The target was an ECF-subfamily RNA polymerase sigma-70 factor from Chitinophaga, or possibly one domain of it.

Target sequence: MPANEGLTDEELLLLLQSDDETALTVLYKRHWQPLFLQAYQVLKDKEACKDLVQELFTELWQKSRRIQLTVSLKAYLSASIRYKVFRHIRQNPVREELFDHLATRMDTASPESELAVKELQTLLNTLIETLPDKCREIFRMSREQHLSYKEIAIRLNVSVKTVENQISIAIRKLRSALGYVLLLIFFVKS

Starting minibinder sequence: MSFVKQFLVVAKLLVEYGKALKEQGYSDEDIGVERLLAFDEWLESGNFEEFVEKMKKEIERRRQ

A model of the two together, with the target as the first chain:
């Protein structure tokens, strides 16, 4: 009987730490599809995505006693699948000219480092420009002009809810790409 | 400050954060996950100055 289905993620994690395999099954059923979709948006390879999700839950089982979360389990799983996707791309390179170009430039320890920083800035600006116009405007008002959502709503004559939704869209679209840029920077600098 | 400049400052802090975690014996994968979690926190909150202060304290704490 799946008596654990009413438990929170945090309660299920505690049961997992006590070797309760039913807790793992509940966590898998609850979270596998959002994690799969996160991976699939990048890889477009159903079998690879299935394998990464399976690996993630195998590791969760193995590491459960060592995990001390300061964030929600959902946030931890989301970050974990994104790292596994990045690792997969590195090991099985899809021709992503932008990542290849950036990696080459950032290996330089001479005056080219200033050029690599400028190219990184261009890449980051390009990513922000992919946002829909309204979404990008609201995002910049929040992050660069430091306006509250209420102030933005007043200035644009929209509801606070609309501002919240547009920020959520911007964050969702940028999180993956900017996260991979960060991981590539760390990989090159390590 | 532009978002791009904020990103670069955050990236430099997360380099140091990862070094501190490495010194404490974290694996490369665990370091990668921790850096993404910190990055997500900044991206969602949008509070640059608060994040920078918090991260500097965390790095210092881990190196004591």

All structures described here, like all gains, losses and neutral effects, were computed rather than measured.

## Design 1

The starting binder, the first parent, received L14→A/L36→A/L43→W. Its L14 had touched target L182 and F186, L36 had lain against A79, R82, Y83, G179 and L183, and L43 had met R143, I171 and R175. Predicted affinity decreased sharply. Although W43 additionally reached target L174 and L178, A14 lost L182 and A36 retained only A79 of its former partners. The lost nonpolar packing may have outweighed anything tryptophan added.

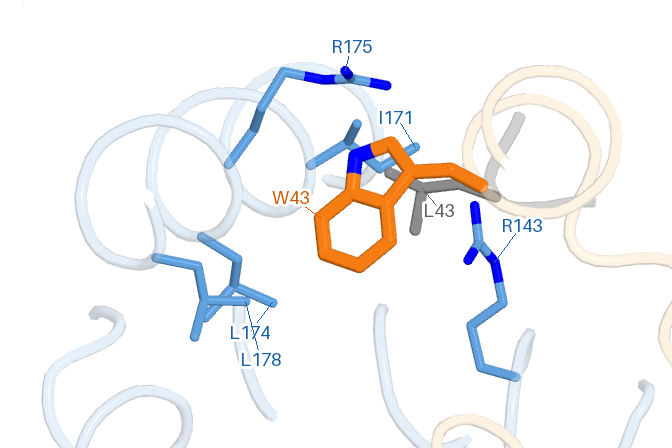
L43→W near target R143, I171, L174, R175 and L178, with the old side chain gray, the new one orange and target residues blue. These views use one predicted model apiece and draw its polar contacts as dashes; the text goes by what most predictions agree on, which may be fewer bonds.

## Design 2

In A11→S/S45→P/G46→L, the original residues had only grazed the target, A11 at L182 and F186, the others at R143. The modelled interface deteriorated markedly. The replacements remained peripheral, while binder F3 and V4 lost target R143 and N125, respectively. Proline at the end of the second helix and leucine in place of a flexible loop glycine may have strained the backbone.

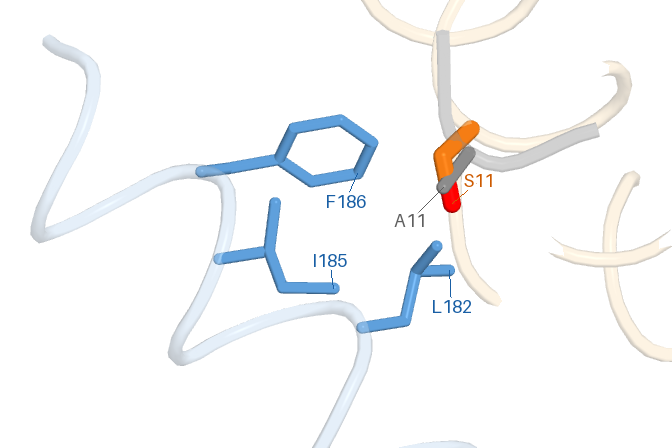
A11→S beside target L182, I185 and F186.

## Design 3

K19→Q altered a first-helix residue with no stable target contact. Predicted affinity was essentially unchanged, and the parent was retained. Glutamine also stayed clear of the target, suggesting that this charge mattered little.

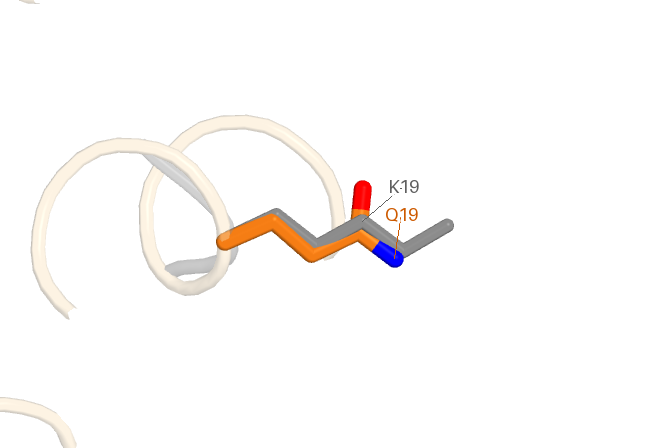
K19→Q, with no target residue close enough to show.

## Design 4

F3→N/V15→L/S45→Q followed. Binder F3 had nestled among target I128, F139, R143, E144 and L178, with a backbone hydrogen bond to E144; V15 had touched F186, and S45 had brushed R143. By the model, this design was far less likely to bind. None of the new residues held a contact, and the binder shifted position. Losing an aromatic anchor to small, polar asparagine was a plausible cause, though not an isolated one.

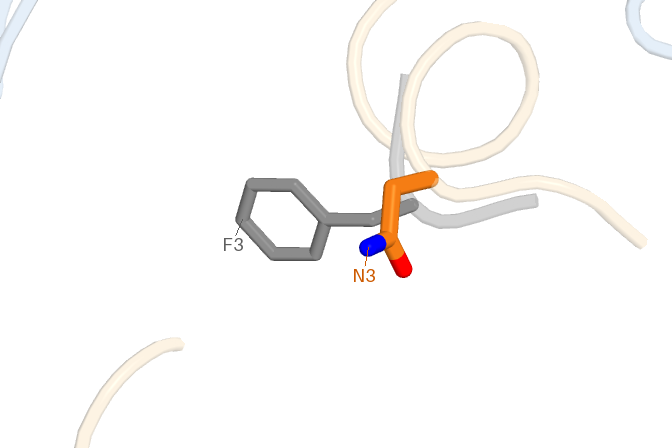
F3→N, with the old binder laid onto the new pose and no target residue near enough to draw.

## Design 5

V4→W/V33→L enlarged two binder valines, the first resting on target Q121, L124 and N125, the second on Y76. The pair was predicted to impair binding severely. L33 gained target A79, but W4 lost N125, and binder F3, F7 and L8 each lost some packing. Tryptophan may have been too bulky for the first helix to settle.

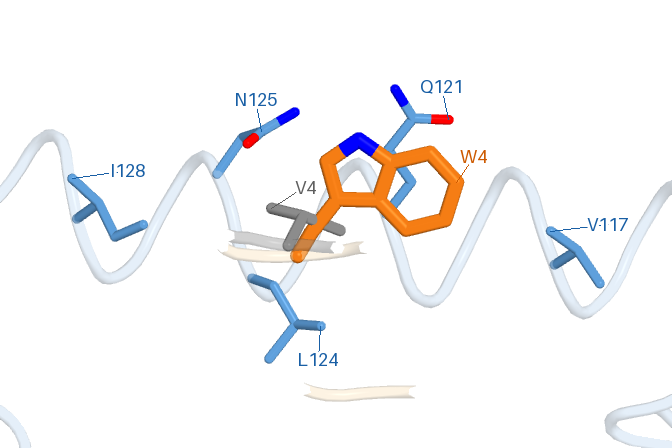
V4→W among target V117, Q121, L124, N125 and I128.

## Design 6

F7→V/L14→F exchanged a ring that had spanned target L124, L178, V181 and L182, along with the leucine contacting L182 and F186. Predicted affinity decreased. V7 reached only L124 and F14 only F186, so both lost L182. Valine was probably too short to fill this hydrophobic site.

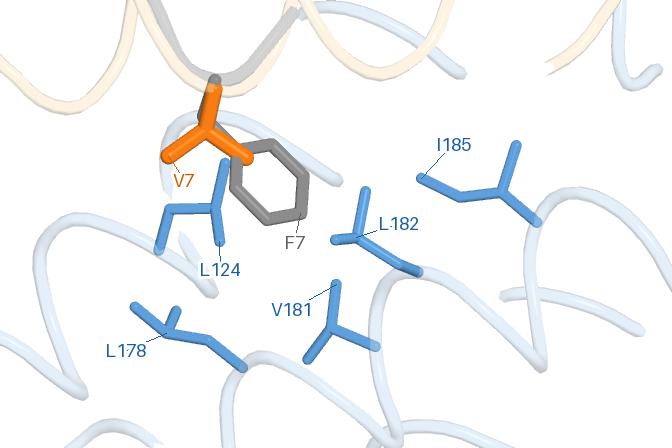
F7→V near target L124, L178, V181, L182 and I185.

## Design 7

F3→Q/A11→F/L37→F replaced the phenylalanine lodged by target I128 and F139, the alanine skimming L182 and F186, and a leucine contacting V71, A75, Y76 and A79. These mutations were predicted to diminish binding greatly. The binder could not be placed reliably, leaving the new contacts unknown, but the result echoed the earlier polar replacement of F3.

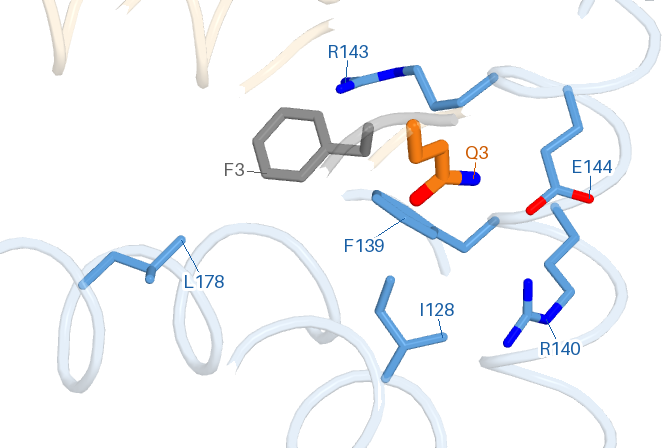
F3→Q with target I128, F139, R140, R143, E144 and L178.

## Design 8

D30→Y/E44→Y removed two binder acids. D30 had paired with target K63, while E44 had paired with R175, touched I171 and made a backbone hydrogen bond to R143. The modelled interface deteriorated. Y30 found no lasting partner, and Y44 merely lay against I171 and R175. The loss of salt bridges offered a likely explanation, though the two need not have counted equally.

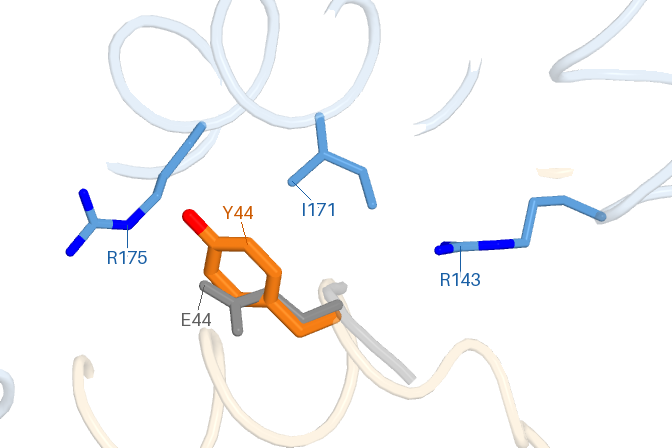
E44→Y near target R143, I171 and R175.

## Design 9

F7→Y/V15→Y changed the binder ring bordered by target L124, L178, V181 and L182, and the valine on F186. Predicted affinity increased, and this design became the parent. Y7 kept most of the packing and hydrogen-bonded to the backbone of L178 and L182, while Y15 extended across F186 to K189. Either the added polar bonds or the broader coverage could have helped.

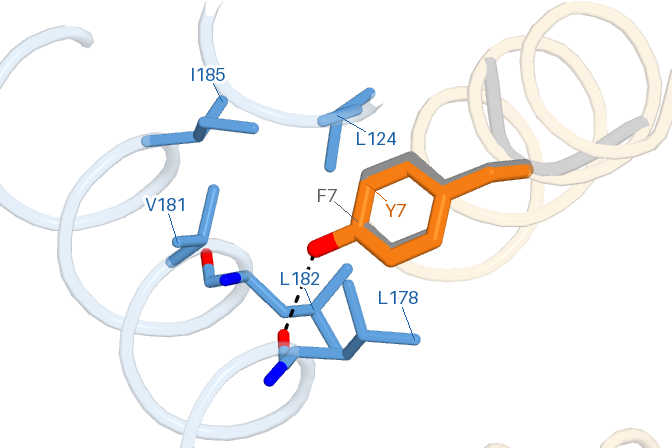
F7→Y among target L124, L178, V181, L182 and I185.

## Design 10

S2→T/K19→Q combined mutations at a loop serine that brushed target E144 and at the noncontacting lysine. The modelled interface was about as good as the parent's, and neither was kept. T2 approached E144 just as lightly, and Q19 remained uninvolved.

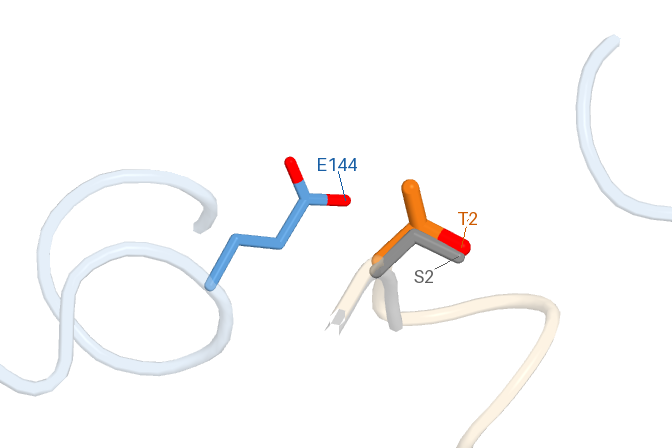
S2→T beside target E144.

## Design 11

K19→Q was next made alone in the current parent, where the lysine still lacked a target partner. No appreciable change in binding was predicted. Glutamine again formed no lasting contact, and lysine stayed.

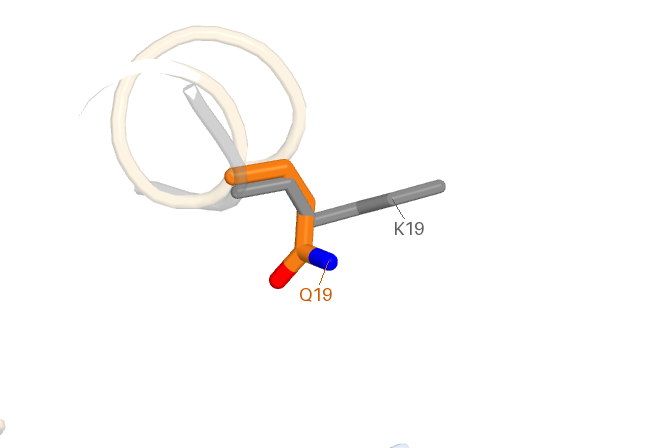
K19→Q, with no target residue within drawing range.

## Design 12

D30→V/L36→A/F39→Y affected the second helix, where D30 had paired with target K63, L36 had bridged the A79 and G179 regions, and F39 had covered L178, G179 and L182. Predicted affinity decreased steeply. Y39 preserved its packing and added hydrogen bonds to the target backbone at R175 and G179, but V30 lost the salt bridge and A36 touched only A79. As in design 1, shortening L36 probably left a cavity.

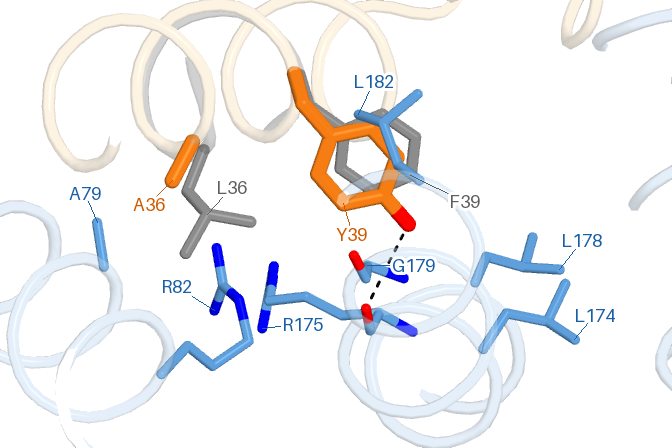
F39→Y and L36→A near target A79, R82, L174, R175, L178, G179 and L182.

## Design 13

S2→T/K12→A/E44→D changed the serine near target E144, a lysine without stable contacts, and the glutamate engaging R143, I171 and R175. The combination was predicted to boost binding and was carried forward. D44 retained only the R175 salt bridge, T2 stayed marginal, and A12 held no target contact. These contacts did not explain the gain.

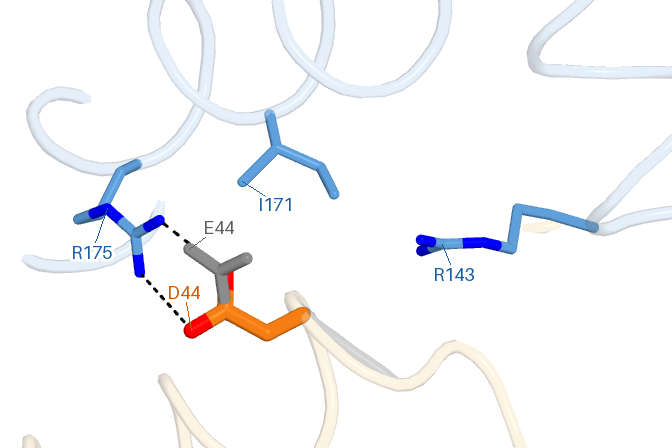
E44→D near target R143, I171 and R175.

## Design 14

L37→A trimmed the binder leucine lying on target V71, A75, Y76 and A79. Predicted affinity held steady, and the parent remained. A37 kept only V71, but binder V33 gained A79 and Y83, perhaps compensating. Extensive contact evidently did not make a residue indispensable.

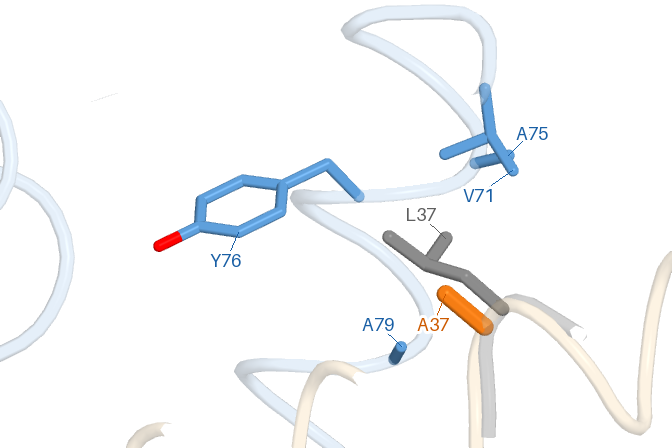
L37→A beside target V71, A75, Y76 and A79.

## Design 15

Before M1→N/A11→R/Y15→E, binder M1 had grazed target R143 and E144, A11 had skimmed L182 and F186, and Y15 had covered F186 and K189. The model made this design less likely to bind. N1 hydrogen-bonded to E144 and R11 met L182 and I185, but E15 lost K189, and binder F3 and Q6 lost their hydrogen bonds to the target. Charged groups may have suited the largely nonpolar patch around F186 poorly.

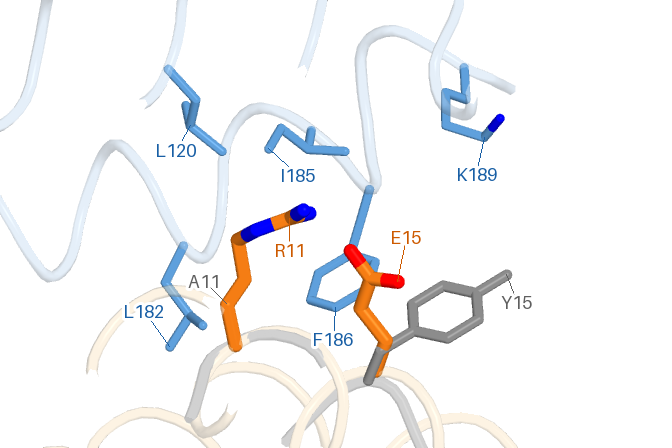
A11→R and Y15→E near target L120, L182, I185, F186 and K189.

## Design 16

R35→M replaced a binder arginine that had rested on target F186. This single mutation was predicted to improve binding, giving a new parent. M35 contacted both L182 and F186, and binder Y7, Y15 and D28 gained V181, I185 and F187, respectively, although some other contacts lapsed. Methionine presumably offered a flexible hydrophobic chain without bringing a charge to this nonpolar surface.

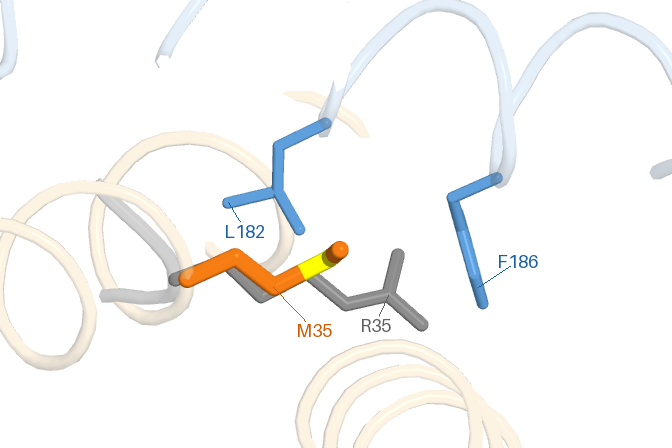
R35→M against target L182 and F186.

## Design 17

Y7→F/Y15→Q/D44→Y altered the tyrosine bonded to the backbone of target L178 and L182, the tyrosine on I185 and F186, and the aspartate paired with R175. Predicted affinity barely moved, so the parent stood. F7 kept its packing without the hydrogen bonds, Q15 kept its own and bonded to the backbone of L182 and F186, and Y44 lay on I171 and R175. Gains may have offset losses, but neither the Y7 hydroxyl nor the acid at 44 appeared essential.

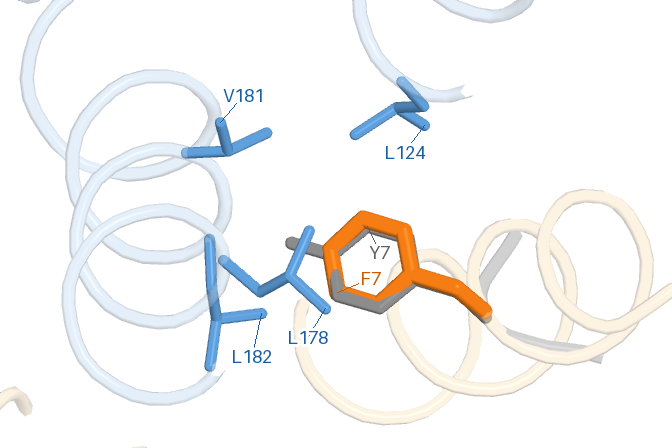
Y7→F among target L124, L178, V181 and L182.

## The final binder and its target

The best design overall was design 16, carrying S2→T/F7→Y/K12→A/V15→Y/R35→M/E44→D. Its predicted affinity was far above the starting binder's, and its interface was modelled with confidence.

Final sequence: MTFVKQYLVVAALLYEYGKALKEQGYSDEDIGVEMLLAFDEWLDSGNFEEFVEKMKKEIERRRQ

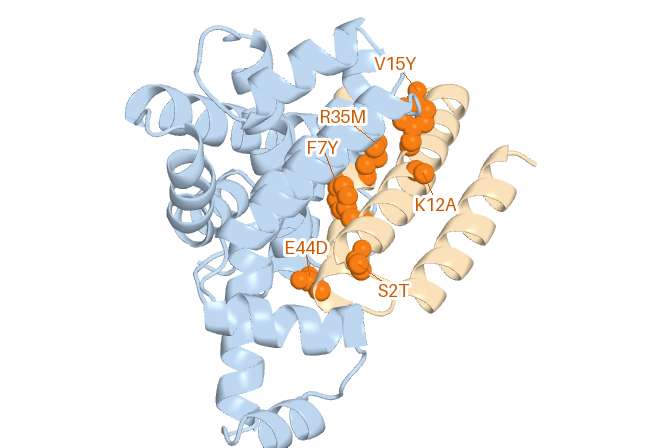
The final complex, with the target pale blue, the binder pale orange and side chains differing from the start as orange spheres.

The predictions favored a largely hydrophobic interface built on both binder helices. On the first, they favored phenylalanine at 3 against target I128 and F139, compact valine at 4, and an aromatic ring at 7 against L124 and L178. The target's L182–F186 patch suited leucine at 14, an uncharged residue such as tyrosine or glutamine at 15, and methionine at 35, the only beneficial mutation tested alone. On the second helix, L36, F39 and L43 supplied packing, flanked by binder D30 pairing with target K63, and D40 with R82 and R175, although D40 was never varied. Binder positions 19, 37 and 44 showed some tolerance.

The predictions argued against polar residues at binder position 3, shortening 7 or 36, tryptophan at 4, removing the acid at 30, charges beside target F186, and proline or added bulk at 45 and 46. These cautions came mostly from combined mutations, so individual contributions remained uncertain.